Q: A leucine ringed by glutamates stands out on one helix of this site. What protein is it, and what is the binder?

A: The target is DNA recombination-mediator protein A from Rhodovirinae, and the binder is a nanobody. Every structure and outcome here is a model's prediction, with nothing measured at the bench.

Q: I am numbering both chains sequentially. The target is: MTKELTYAGIGARRTPIQYRTSMEKAASSLAKMGFILHSGAAQGADESFELGCNSVQGRKRIFLPFKGFRRHQSEYCNPSKEARIIASTFHPNWENVGNTGRNFHARNVYQVLGFDMRTPVCFVLCWTPNGKHVGGTGQALRMADHYEIPILNFAIHSQEEISERILEIYERNTE

The starting nanobody is: QVQLQESGGGLVQAGGSLRLSCAASGNLSSIYVVGWYRQAPGKEREFVAAILRSGRAFYADSVKGRFTISRDNAKNTVYLQMNSLKPEDTAVYYCASFLLIYWGQGTQVTVSS

The two are predicted to dock like this:
Amino acid sequence: MTKELTYAGIGARRTPIQYRTSMEKAASSLAKMGFILHSGAAQGADESFELGCNSVQGRKRIFLPFKGFRRHQSEYCNPSKEARIIASTFHPNWENVGNTGRNFHARNVYQVLGFDMRTPVCFVLCWTPNGKHVGGTGQALRMADHYEIPILNFAIHSQEEISERILEIYERNTE
Amino acid sequence: QVQLQESGGGLVQAGGSLRLSCAASGNLSSIYVVGWYRQAPGKEREFVAAILRSGRAFYADSVKGRFTISRDNAKNTVYLQMNSLKPEDTAVYYCASFLLIYWGQGTQVTVSS
Repeated sequence: MTKELTYAGIGARRTPIQYRTSMEKAASSLAKMGFILHSGAAQGADESFELGCNSVQGRKRIFLPFKGFRRHQSEYCNPSKEARIIASTFHPNWENVGNTGRNFHARNVYQVLGFDMRTPVCFVLCWTPNGKHVGGTGQALRMADHYEIPILNFAIHSQEEISERILEIYERNTE
Repeated sequence: QVQLQESGGGLVQAGGSLRLSCAASGNLSSIYVVGWYRQAPGKEREFVAAILRSGRAFYADSVKGRFTISRDNAKNTVYLQMNSLKPEDTAVYYCASFLLIYWGQGTQVTVSS
């Protein structure tokens, strides 16, 4: 019985163009390997992963903070109370996050842990400035660390390191 | 810019063998990971095998034990030795830089029963 192969394709909204190009190509390759993309339709990294996945009709789950976010047609929207609770444990200043911001962070829970919040992705592929857990993506990366989900970051990992690690994860999960 | 060219496809009977070649127009040593993918009619393109510059190889379950990927940097070429071929291996086979920087044109493999 084969485990479902999933990954979170995420990162900063201001991801530099060279890394957005890499994200598109990576998403296409991962789709051809049978990986399902988890992403959030945000500008920058998310959009780049989704474009690459779409180019080969790859499978994806796009989690929205609310219905119609950026005109996306996904029905995975309006994060649950449970997702908000999980998100709060990985945000250092949750009490000062507004209601809309809390929805974005709750949506991130689904990207990393699946829609059931009990099926962690095989890895996170991302870009963040200097590879740090910062910005809106930082909360998702802290969650991935807590659940011991491998984080592959274009800012600090070479293409060779990312490729080798993905192939190792693939082999381990497809025995 | 590095270009990849597949060759070695053809018609073969079930149980037979073929060796595919992926020749690089540039320095193959600059490409850390080369992969083989295939696409059967009416199906999605799927991963077959990959090889790192170090020579470490990875395989899809459907081909483990039957296919061997190898790399000859002196000849600027990656090979896919396909043994014990089955009709379900019928596809167009593509070589590519893993994570899709460079693609080849594809080579047809047809396995008859």

What happens when the binder takes F58H and L100Y?

A: Computed binding goes down sharply. Originally, Phe58 in CDR2 rests on the target's Leu167 and Glu168, and Leu100 in CDR3 on its Lys25. The variant cannot be placed reliably, so neither change can be singled out. The starting design remains the current lead.

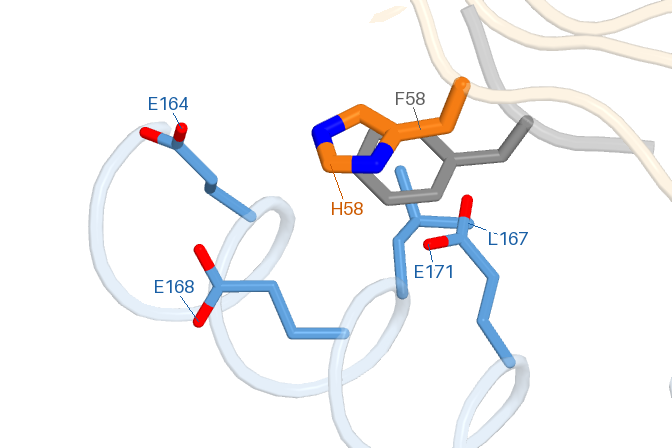
F58H near the target's Glu164, Leu167, Glu168 and Glu171, with the old side chain gray, the new one orange and target residues blue. Only one of the repeated predictions is pictured each time, with dashes for its possible hydrogen bonds; the text goes by what most predictions agree on, which may be fewer bonds.

Q: What about A57T?

A: Computed binding stays about level, and the change is not kept. Neither alanine nor threonine at this CDR2 position holds a steady contact, though packing shifts a little elsewhere.

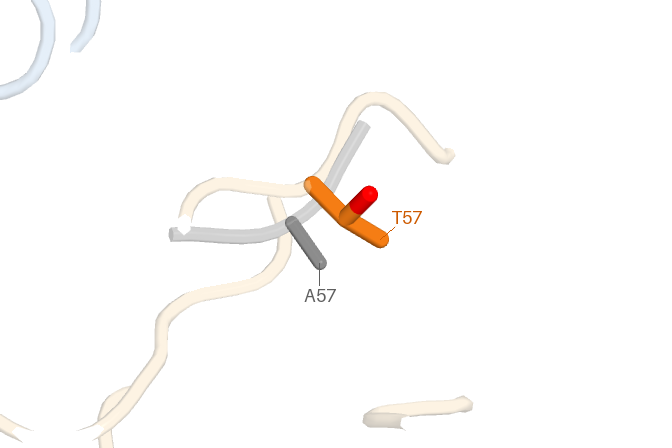
A57T, with no target residue near enough to draw.

Q: And L100Q on its own?

A: It is superior by the score and becomes the current lead. Leucine lies against the target's Lys25, whereas glutamine only grazes Lys25 and Gln159. Elsewhere, the binder's Ile101 picks up Lys25, and its Lys64 forms a salt bridge with Glu175. The benefit may therefore be indirect.

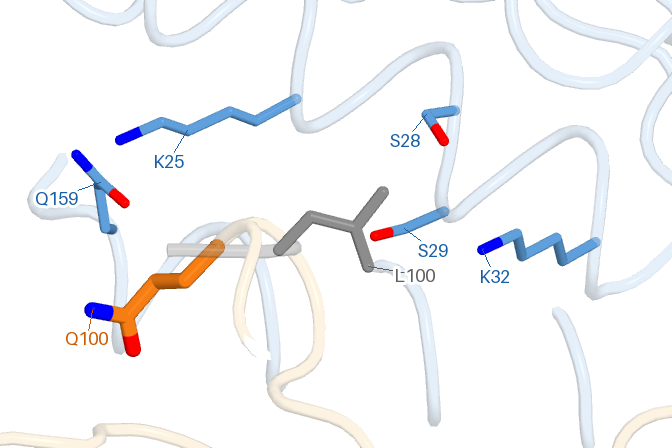
L100Q with the target's Lys25, Ser28, Ser29, Lys32 and Gln159.

Q: How do F98M and L99W fare in CDR3?

A: Computed binding goes up, and both join the current lead. Phe98 touches the target's Ser29, Met33, Ser163 and Leu167; methionine keeps the serines, reaches Ile166 and makes a backbone hydrogen bond to Ser29, as Leu99 did before.

Leu99 packs against Ala26 and Ser163. Tryptophan spreads across Ser22, Ala26, Phe154, Gln159 and Ile162 and hydrogen-bonds to Ser163. Its broad ring plausibly fills the space between the helices better, although the two changes share the credit.

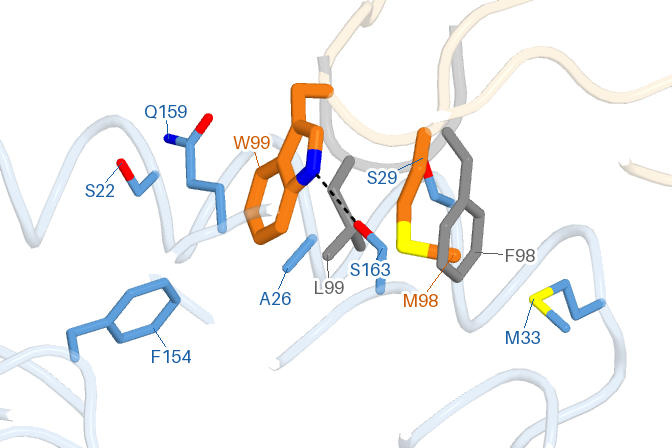
L99W and F98M among target residues including Ala26, Ser29, Phe154 and Ser163.

Q: What does V33F do in CDR1?

A: The design is inferior by the score and is dropped. Valine sits against the target's Ser163, and phenylalanine reaches Leu167 as well. Added contact is no guarantee of gain: the ring may crowd a surface that other binder residues already cover.

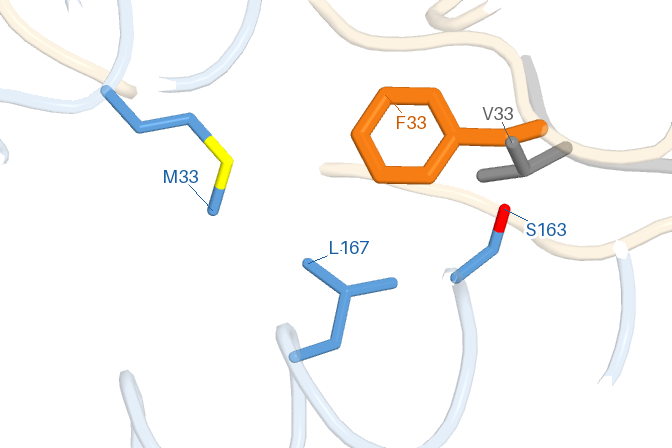
V33F beside the target's Met33, Ser163 and Leu167.

Q: How does A57T behave in the current lead?

A: It makes no real difference to computed binding, so alanine stays. Neither side chain engages the target steadily, though the binder's Arg45 gains contact with Lys32.

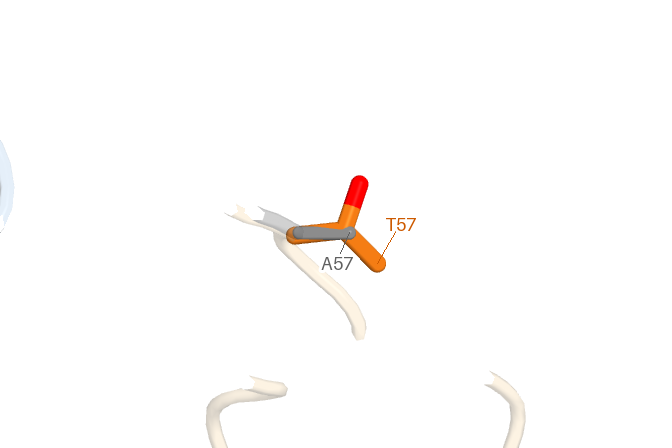
A57T, with no target residue within drawing range.

Q: Suppose the changes are R53T and M98V?

A: Computed binding goes down steeply, and both are discarded. Arg53 in CDR2 forms a salt bridge with the target's Glu160, which short, neutral threonine cannot replace. Val98 keeps the backbone bond to Ser29 but loses methionine's packing on Ser29, Ser163 and Ile166. The binder's Trp99 also leaves Ser22. Either change could be responsible.

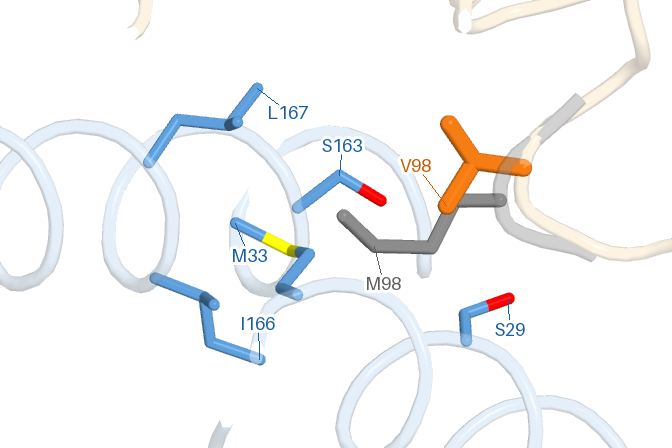
M98V with the target's Ser29, Met33, Ser163, Ile166 and Leu167.

Q: What comes of L52Q with I101N?

A: This pair is far inferior by the score, so the current lead stands. Leu52 in CDR2 leans on the target's Glu164, and Ile101 in CDR3 on Lys25. Both become polar amides, but with no trustworthy placement of the variant, contacts cannot explain the drop.

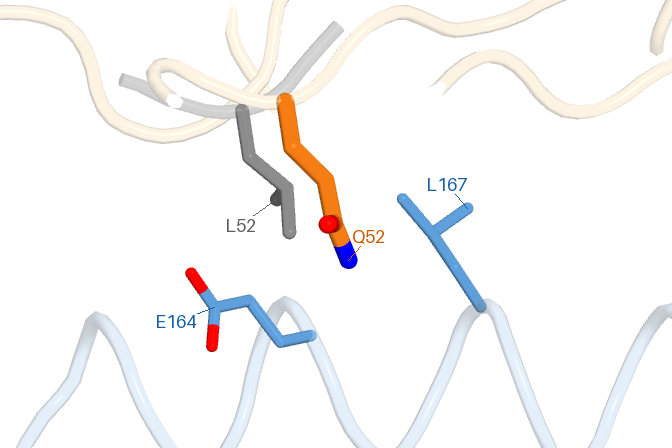
L52Q near the target's Glu164 and Leu167.

Q: And W99Y with I101L?

A: Down goes computed binding, by a wide margin, and neither is kept. Tyr99 hydrogen-bonds to the target's Ser29, Gln159 and Ser163 and touches Lys25, but gives up tryptophan's packing on Ser22, Phe154 and Ile162. Leu101 keeps isoleucine's contact with Lys25 and adds Glu24, while the binder's Met98 stops packing on Ser29. Extra hydrogen bonds may not repay the lost nonpolar contact, though the tyrosine is not tested alone.

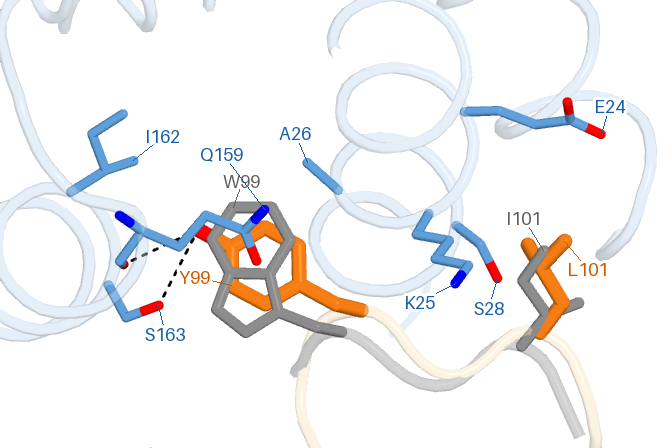
W99Y and I101L with target residues including Glu24, Lys25, Gln159, Ile162 and Ser163.

Q: What is the effect of F58M?

A: Computed binding goes down heavily, and phenylalanine stays. Its ring covers the target's Leu167, Glu168 and Glu171, while the methionine variant has no dependable bound arrangement. A flat, nonpolar ring seems to matter here, which would also fit the earlier histidine design.

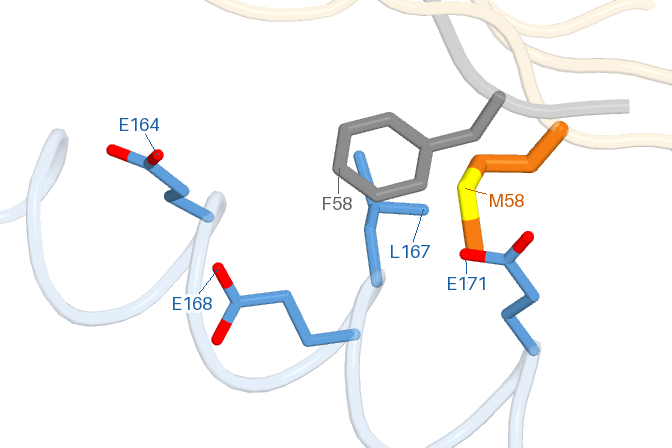
F58M by the target's Glu164, Leu167, Glu168 and Glu171.

Q: How does L52P compare?

A: By the score it is inferior, and it is set aside. Proline keeps leucine's contact with the target's Glu164 and adds Leu167, but its neighbours rearrange. The binder's Ser54 hydrogen-bonds to Glu164, and Arg56 trades its salt bridge there for one with Glu171 and stops packing on Glu168. Proline's rigid backbone may distort CDR2.

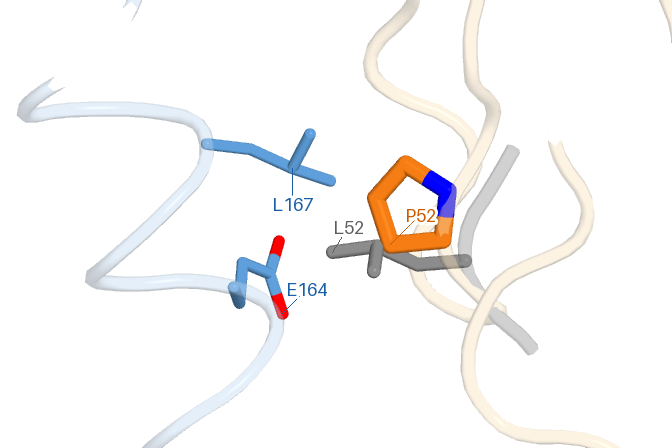
L52P against the target's Glu164 and Leu167.

Q: What about Y32S with I101Q?

A: Computed binding goes up, making this the current lead. In CDR1, Tyr32 touches the target's Gln159 and Glu160, and serine keeps only Glu160. Gln101 lies along Lys25 as isoleucine does, and its polar side chain suits a new hydrogen bond to the backbone of Glu24. The binder's Tyr59 also gains a backbone hydrogen bond to Glu171. These bonds may explain the gain, but neither change is isolated.

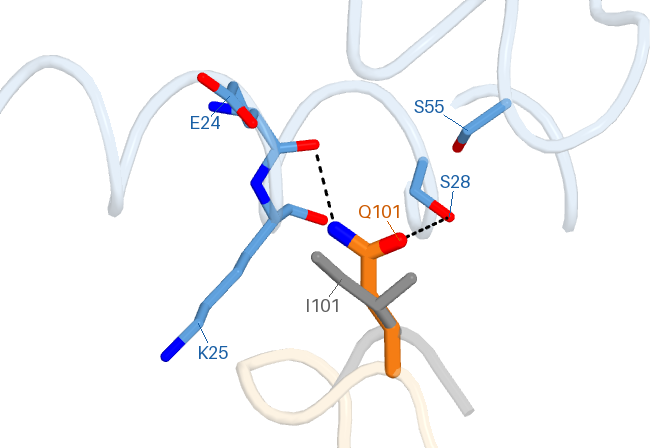
I101Q with the target's Glu24, Lys25, Ser28 and Ser55.

Q: What follows from R53L and Y59R in CDR2?

A: The result is much inferior by the score and is not carried forward. Leu53 merely brushes the target's Glu160, without arginine's salt bridge, and Arg59 loses tyrosine's backbone bond to Glu171. Both designs replacing Arg53 fall a long way, suggesting that its charge matters, though each carries a second change.

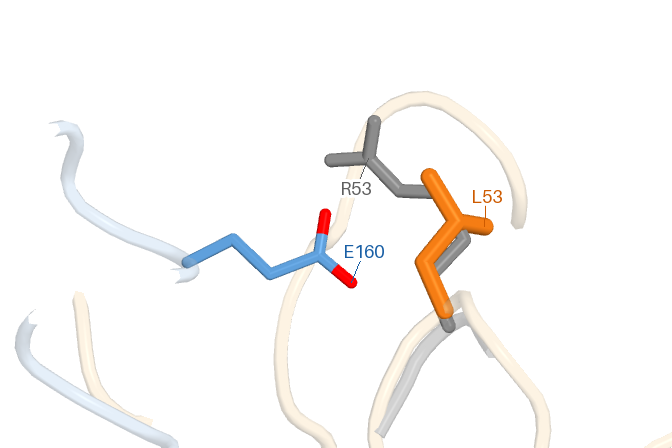
R53L next to the target's Glu160.

Q: And A57T with Q100L?

A: Computed binding holds roughly steady, so the current lead is unchanged. Position 57 only skims the target's Glu171 either way, and neither residue at 100 keeps a contact, though the binder's Met98 slips off Ser163. Glutamine's earlier advantage apparently depends on the surrounding residues.

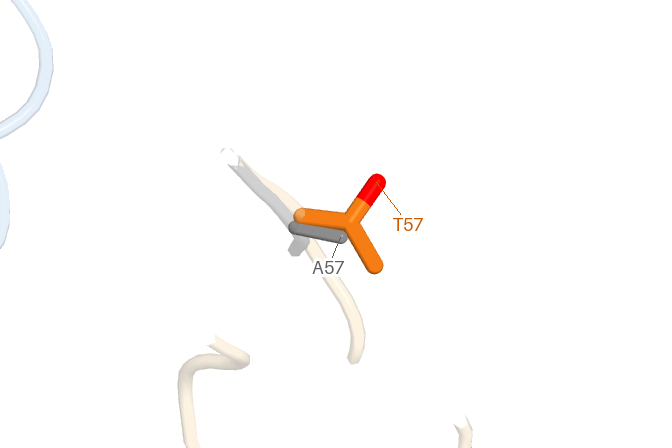
A57T, with no target residue close enough to show.

Q: What does S32P bring?

A: It is about even by the score and is not adopted. Proline keeps serine's contact with the target's Glu160 and adds Gln159, to no evident benefit.

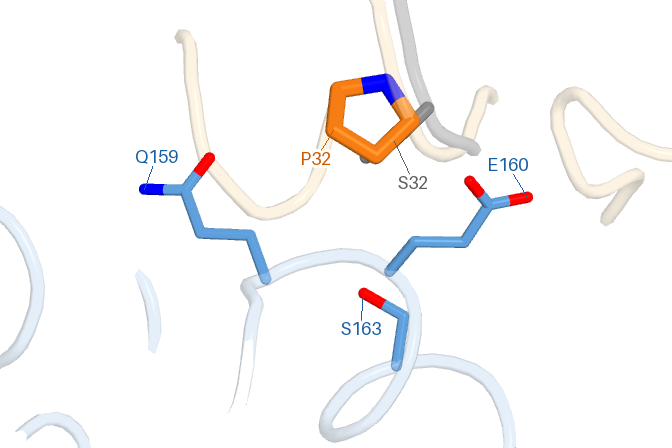
S32P with the target's Gln159, Glu160 and Ser163.

Q: And S32P combined with A57T?

A: Computed binding is essentially unchanged, and neither is kept. Pro32 touches the target's Glu160 as serine does, and Thr57, like alanine, hardly reaches Glu171. Both positions seem tolerant of these small residues.

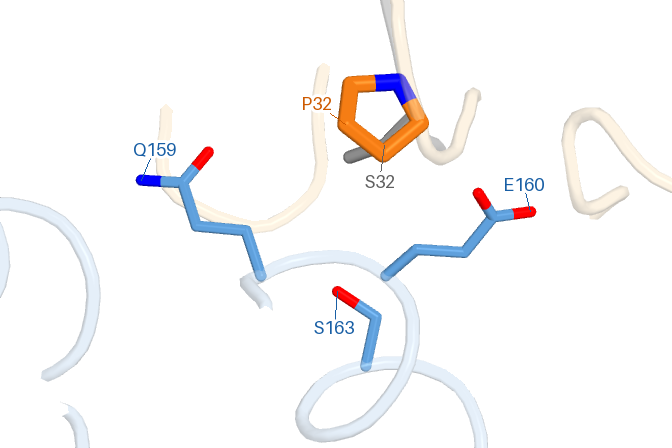
S32P alongside the target's Gln159, Glu160 and Ser163.

Q: Which design is best overall?

A: The one carrying Y32S, F98M, L99W, L100Q and I101Q. It is far superior to the start by the score, with a confidently predicted interface. Its sequence is: QVQLQESGGGLVQAGGSLRLSCAASGNLSSISVVGWYRQAPGKEREFVAAILRSGRAFYADSVKGRFTISRDNAKNTVYLQMNSLKPEDTAVYYCASMWQQYWGQGTQVTVSS

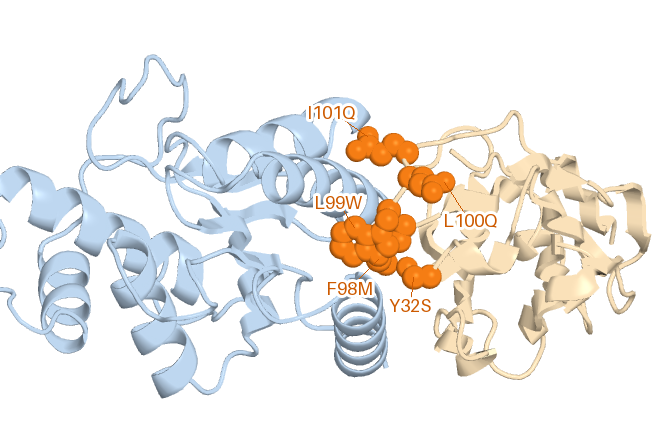
The whole final complex, target pale blue and binder pale orange, with side chains that differ from the start as orange spheres.

Q: What does this target want from a binder?

A: The predictions favor nonpolar cover for the target's Leu167, supplied by the binder's Phe47, Ala50 and especially Phe58. They favor positive charge facing the nearby glutamates, with Arg53 paired to Glu160 and Arg56 to Glu164 and Glu168. In CDR3, they favor Trp99 reaching Phe154 and Ile162, flexible Met98 against Ser29 and Ser163, and Gln101 bonding to Glu24's backbone, although these are only tested in paired changes. Framework residues Tyr37, Arg45 and Trp103 surround the target's Lys32.

On the binder, the predictions argue against a bulky ring at 33, proline at 52 and losing phenylalanine at 58 and, less certainly, against removing the charge at 53 or shrinking 98 or 99.